# Substitutions in a nanobody against a nucleotidyl transferase domain

The target is a polymerase nucleotidyl transferase domain-containing protein from the TACK group: MTENFNLKQRVAREAANLLYFGAEKEYKQAKNKAAQILGTNFLPSNLEVAVELDKIAEEKEGPTRRNRLICMRKEALQVMKLLREYKPLLIGSVWRGTIKVGSDIDIAVYTDEPEEIIEVLRNNGINVLKSNWANVNKRGETLESFHIYAQTEAKHSLEIVARKMEDYGKKRKCETFGDEIRGLKIKELEKVLQDNATQQFTPQ

The starting binder is a nanobody (VHH): DVQLVESGGGLVQPGGSLRLSCAASESIFKRYAMAWYRQGPGEQRELVAVIRRSGRIIYADSVKGRFTISRDNAKNMVYLLMSNLRPEDTAVYYCNRYLGAPWGQGTQVTVSS

A model of the two together, with the target as the first chain:
Amino acid sequence: MTENFNLKQRVAREAANLLYFGAEKEYKQAKNKAAQILGTNFLPSNLEVAVELDKIAEEKEGPTRRNRLICMRKEALQVMKLLREYKPLLIGSVWRGTIKVGSDIDIAVYTDEPEEIIEVLRNNGINVLKSNWANVNKRGETLESFHIYAQTEAKHSLEIVARKMEDYGKKRKCETFGDEIRGLKIKELEKVLQDNATQQFTPQ
Amino acid sequence: DVQLVESGGGLVQPGGSLRLSCAASESIFKRYAMAWYRQGPGEQRELVAVIRRSGRIIYADSVKGRFTISRDNAKNMVYLLMSNLRPEDTAVYYCNRYLGAPWGQGTQVTVSS
């Protein structure tokens, strides 16, 4: 029990290292490679890997990580305010407070006219780099979304995911953390920035 | 590689008409709003008209009432019917998904007496 727990934790740490340094990009592949390196068949959960990844990011990036998170949250709020009529929701690592070097600002919006999002961004001086449709398969259901890739004034990568209006209110489960992707609405993000600007949102 | 082909340009007298055509790949045509743009000599590329998948149409003020954008969903084609052409309409005309890249070669329209 204890030996298998320690080995599983070591696999989680090694998988997190592979993800942090970019040797692997997907949790499944990182876990498999880490297990192979350590000579074991024990695979940790995605959550166990994500916990180790957060620890590694804190260790490697130090105090600048907190300042960068605050900056990214403030920039996200500015963008969300431009998009207020599209029900914006801050998601991803900036919502969770688990950023690392290279993390994007991720914002979900809801509209049946996704090109309008690009219009708003460009009209407000945000550099839009590319956009495309993508499909996400979840439990046999394909969800279509329009992805917009941009860069903030501080040069952070910005991804806006436009979803159909009919999908508003649909609950979404995080494959990594295993919880509901609640995100932060504009007023919730304002409160976070006022009360505890580096507050994390991860399963307890 | 090239997913958009413009055609139908040419030399025309003021007051004349032309119809531009754009053949688009199915992946672009069926998923995006489509648009015509133009770029005159020494000018920046500017929007001329947009036709959304919903059928909603927007025209630049400079062409309202003279130009008509349309789409043929069966053929994956977008058209721009230009009427009452003026010398200032002289430009290379480009078709693309609205707000997208990259660009095709375009088709030259020259309005001259």

The target site combines an acidic helix (Glu115, Glu116, Ile118, Glu119, Arg122), loop residues Asp112 and Glu113, and strands bearing Ser131 to Asn135, Glu144 and Phe146. Numbering runs sequentially along each chain, without an antibody numbering scheme. Nothing here has been measured: all structures and binding effects are computed.

## 1. What does p.Arg97Lys do in CDR3?

It is predicted to impair binding relative to the starting design, which remains the current lead. The binder's Arg97 hydrogen-bonds to the backbone of target Ser131, whereas the lysine variant cannot be placed reliably. Lysine keeps the charge, so arginine's reach and branched hydrogen-bonding tip may be what matters.

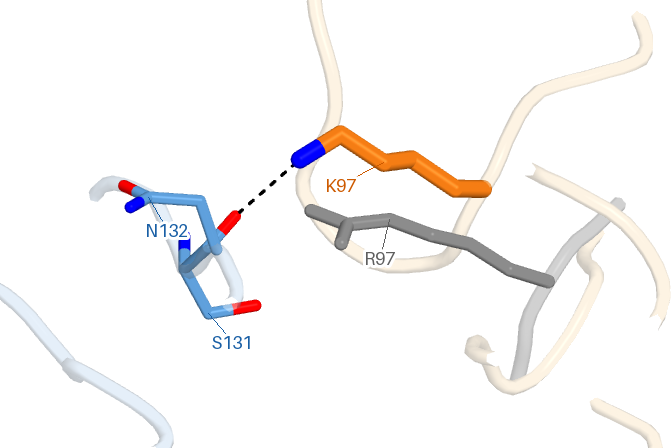
p.Arg97Lys beside target Ser131 and Asn132, with the old side chain gray, the new one orange and target residues blue. Each close-up shows one of several predicted models, with close polar atoms joined by dashes; some don't hold up in repeat predictions, and the text doesn't count them.

## 2. How does p.Tyr32Asp + p.Ser54Asn fare?

The modelled interface deteriorates, and both substitutions are dropped. In CDR1, Tyr32 packs against target Trp133 and Phe146 and hydrogen-bonds to the Trp133 backbone; in CDR2, Ser54 only grazes target Glu113. The variant's pose is uncertain. Losing the aromatic ring is a plausible cause, but this design cannot separate the two changes.

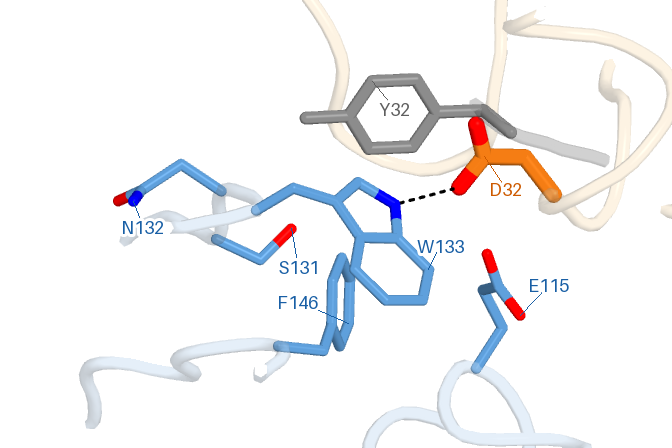
p.Tyr32Asp with target Glu115, Ser131, Asn132, Trp133 and Phe146.

## 3. What happens with p.Tyr32Asn?

This substitution is predicted to impair binding and is not kept. No dependable pose emerges. Asparagine is neutral and can form hydrogen bonds, but probably cannot match tyrosine's reach or its packing against target Trp133 and Phe146.

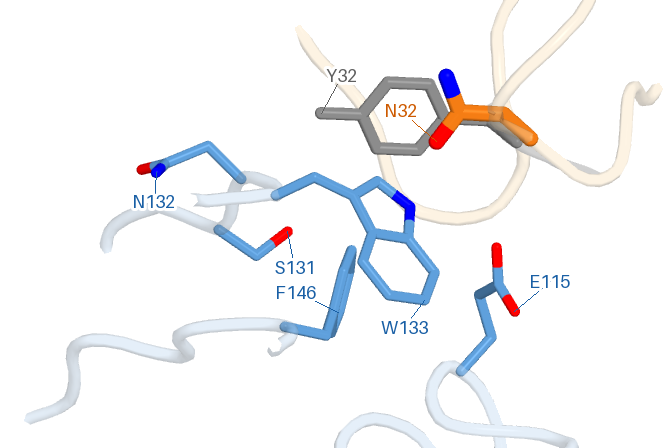
p.Tyr32Asn laid onto the earlier design's pose, with target Glu115, Ser131, Asn132, Trp133 and Phe146.

## 4. What follows from p.Leu99Phe in CDR3?

The modelled interface improves, making this design the current lead. Leu99 rests against target Ile118, while Phe99 also reaches Glu115, Glu119 and Arg122. The broad ring likely covers more of the helix, including the nonpolar stems of its charged side chains.

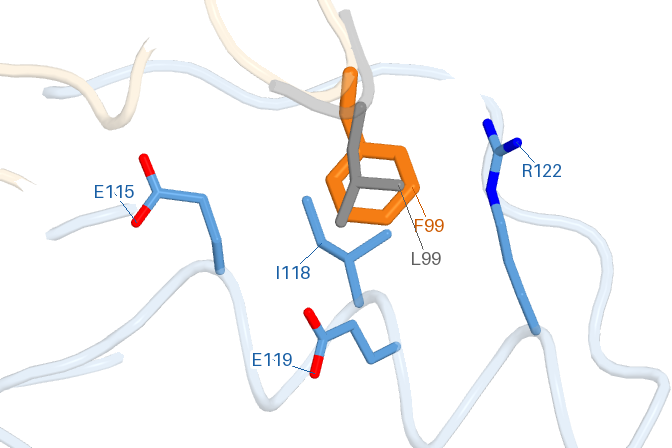
p.Leu99Phe with target Glu115, Ile118, Glu119 and Arg122.

## 5. How does p.Arg31Asn affect CDR1?

It is predicted to impair binding severely, so Arg31 stays. The arginine packs on target Trp133, bonds to it through the backbone, hydrogen-bonds to Asn135 and forms a salt bridge with Glu144. The variant has no trustworthy pose; short, uncharged asparagine presumably sacrifices both packing and charge pairing.

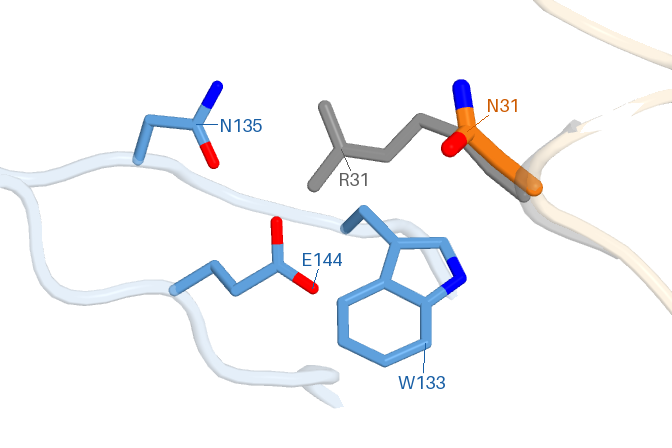
p.Arg31Asn laid onto the earlier design's pose, with target Trp133, Asn135 and Glu144.

## 6. What is the effect of p.Tyr32Glu?

The modelled interface deteriorates sharply, and Tyr32 is retained. Its packing on target Trp133 and Phe146 and its hydrogen bond give way to an uncertain placement. Glutamate brings negative charge to an acidic site, but neutral asparagine also loses here, so the missing ring is the likelier common cause.

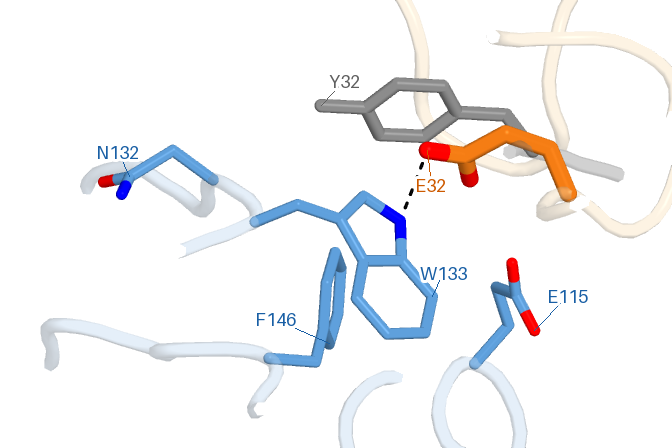
p.Tyr32Glu with target Glu115, Asn132, Trp133 and Phe146.

## 7. Where does p.Arg97Leu lead?

It is predicted to impair binding greatly and is set aside. Leucine's side chain cannot reproduce the hydrogen bond to the target's Ser131 backbone, and the pose is unresolved. Together with the lysine result, this suggests a need for arginine's particular polar geometry.

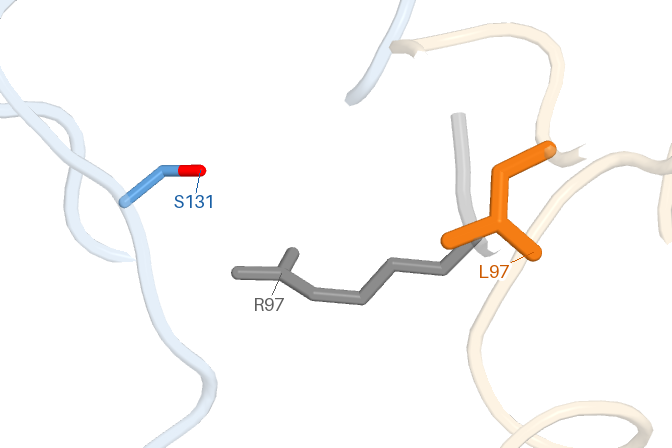
p.Arg97Leu with target Ser131.

## 8. What comes of p.Ala33Leu in CDR1?

The modelled interface deteriorates markedly, leaving the current lead in place. Ala33 lies against target Glu115 and hydrogen-bonds to it through its own backbone. The leucine variant finds no convincing pose, perhaps because extra bulk prevents this close approach.

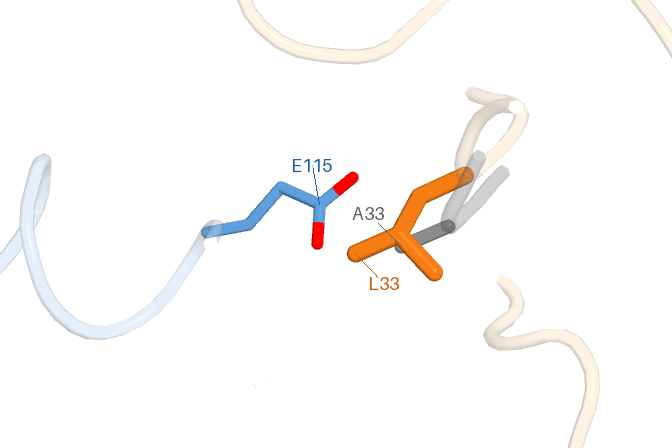
p.Ala33Leu with target Glu115.

## 9. What does p.Ile58Lys change in CDR2?

It is predicted to improve binding and joins Phe99 in the current lead. Ile58 hardly meets target Glu119, whereas Lys58 forms a salt bridge with it. A long, positively charged side chain appears well matched to this acidic helix.

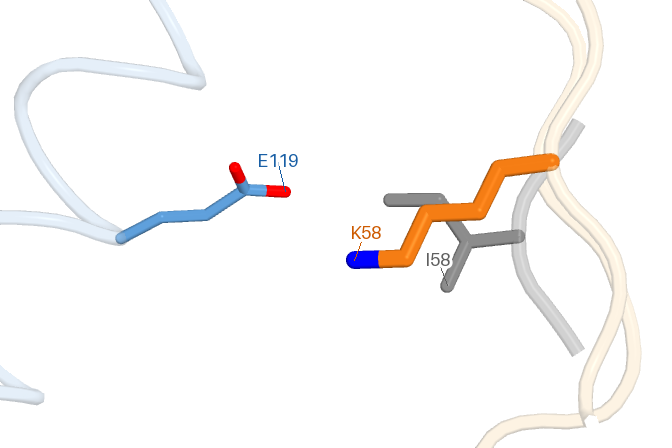
p.Ile58Lys with target Glu119.

## 10. What about p.Ala33Val?

The modelled interface deteriorates badly, so alanine stays. With valine, the pose is too uncertain to confirm the backbone hydrogen bond to target Glu115. Valine is smaller than leucine but branches next to the backbone, and their shared outcome suggests little spare room here.

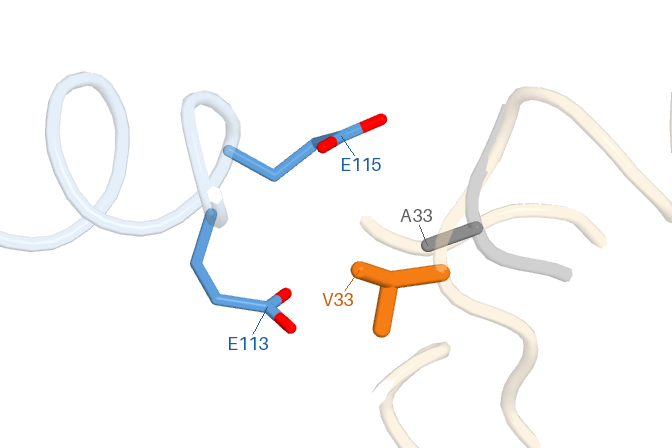
p.Ala33Val with target Glu113 and Glu115.

## 11. How does p.Arg52Tyr + p.Ile57Thr play out in CDR2?

The pair is predicted to improve binding, and both enter the current lead. Arg52 forms salt bridges with target Glu113 and Glu119; Tyr52 instead packs on Glu113 and hydrogen-bonds to Glu119. Neither Ile57 nor Thr57 contacts the target consistently. Tyrosine may fit better while Lys58 supplies positive charge nearby, but neither substitution is tested alone, so neither can take the credit.

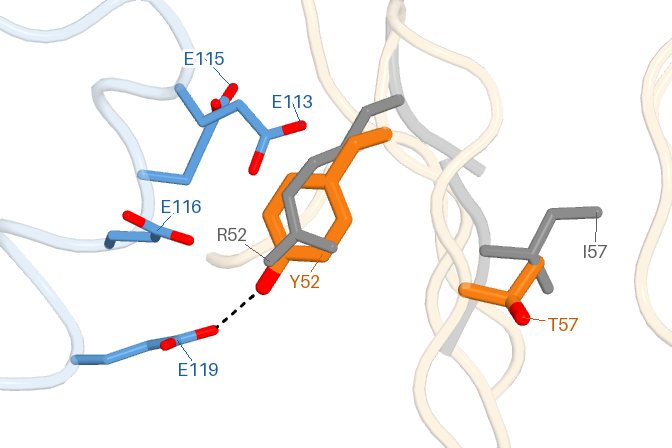
p.Arg52Tyr + p.Ile57Thr with target Glu113, Glu115, Glu116 and Glu119.

## 12. What results from p.Arg31Lys?

Predicted binding is essentially unchanged, and the current lead keeps arginine. Lys31 preserves the backbone hydrogen bond and packing with target Trp133, along with the salt bridge to Glu144. Unlike position 97, this position seems to accept either long, positive side chain.

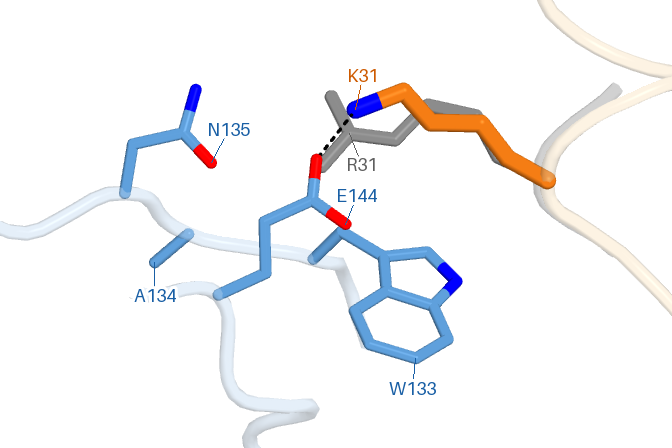
p.Arg31Lys with target Trp133, Ala134, Asn135 and Glu144.

## 13. How does p.Tyr98Phe fare in CDR3?

The modelled interface deteriorates, and Tyr98 remains. Phenylalanine still packs on target Glu115 and Glu119 but lacks the hydroxyl that hydrogen-bonds to Glu119. With the packing preserved, that missing bond is the likely explanation.

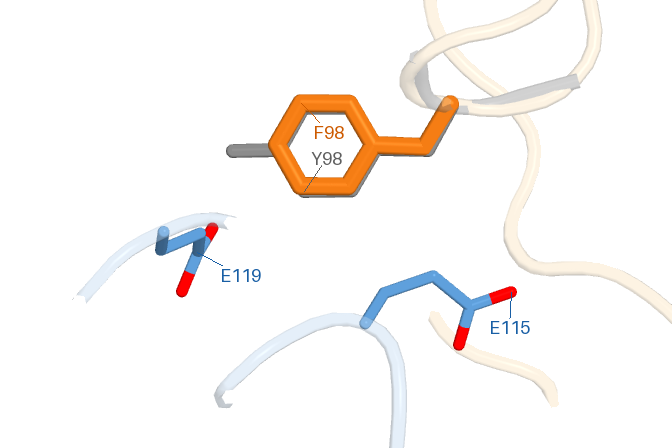
p.Tyr98Phe with target Glu115 and Glu119.

## 14. What does p.Arg31Asn + p.Arg97Pro do?

The combination is predicted to impair binding heavily and is discarded. It removes the arginines that engage target Trp133, Glu144 and Ser131, leaving no reliable pose. Proline may also distort CDR3, but its share is unknown because Asn31 alone already causes a large predicted loss.

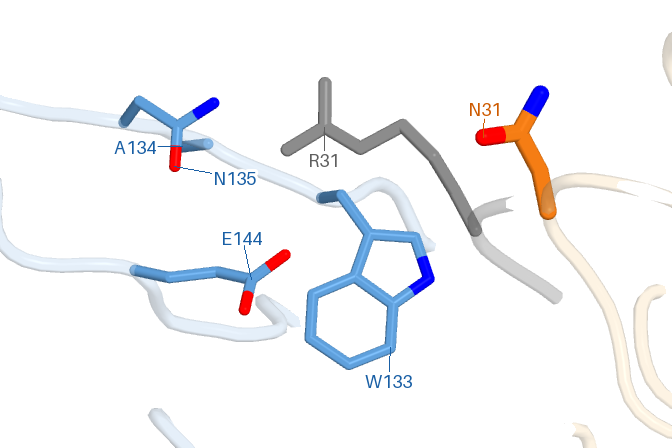
p.Arg31Asn with target Trp133, Ala134, Asn135 and Glu144.

## 15. What happens with p.Ser54Tyr in CDR2?

The modelled interface improves, and this design becomes the current lead. Ser54, which by now hydrogen-bonds to target Glu113, gives way to a ring that packs on Asp112. Elsewhere, the binder's Tyr52 shifts its hydrogen bond from Glu119 to Glu116 and packs there, Arg53 gains a salt bridge with Glu144, and Tyr98 stops packing on Glu119. The gain may reflect this wider rearrangement as well as the new ring.

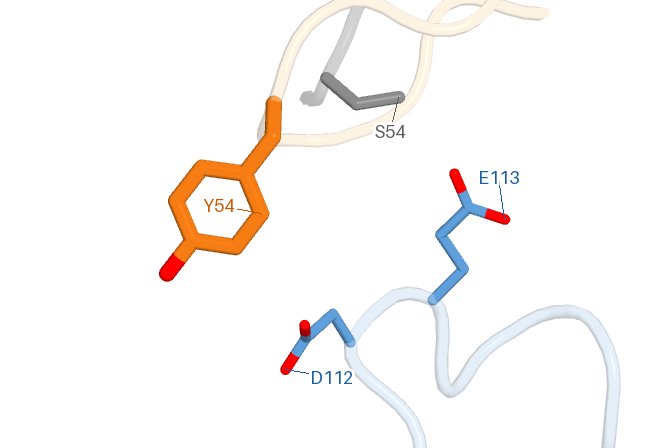
p.Ser54Tyr with target Asp112 and Glu113.

## Which design is best overall?

The best carries p.Arg52Tyr + p.Ser54Tyr + p.Ile57Thr + p.Ile58Lys + p.Leu99Phe. Its interface is modelled confidently, and its predicted binding is far better than the starting design's.

Its sequence is: DVQLVESGGGLVQPGGSLRLSCAASESIFKRYAMAWYRQGPGEQRELVAVIYRYGRTKYADSVKGRFTISRDNAKNMVYLLMSNLRPEDTAVYYCNRYFGAPWGQGTQVTVSS

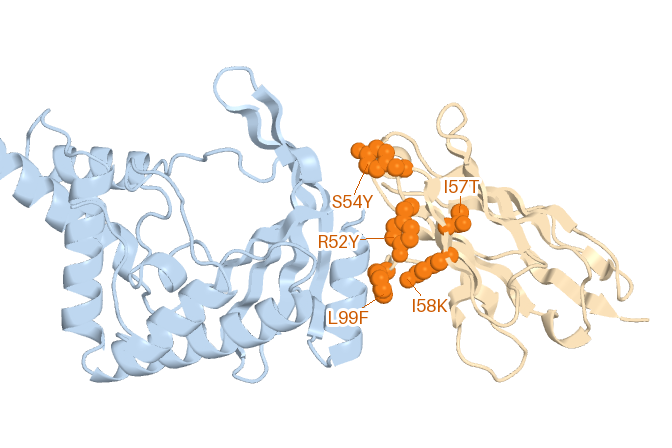
The final complex, with the target pale blue, the binder pale orange and side chains that differ from the start as orange spheres.

## What does this target want from a binder?

Along the target's strands, the predictions favor a long, positive residue at binder position 31 for Trp133 and Glu144, tyrosine at 32 against Trp133 and Phe146, and arginine at 97 for Ser131.

On the helix, they favor small Ala33 beside target Glu115, Tyr98 with its hydroxyl on Glu119, Phe99 over Ile118 and Arg122, and Lys58 pairing with Glu116 and Glu119. Tyr54 is favored beside the loop's Asp112, and so is Tyr52 against Glu113 and Glu116, though only in combination with Thr57. The binder's Arg53 and Arg56 add modelled salt bridges but are never varied.

The predictions argue against extra bulk at 33, acidic or small polar replacements at 32, a short neutral residue at 31, replacing Arg97 even with lysine, and removing the Tyr98 hydroxyl.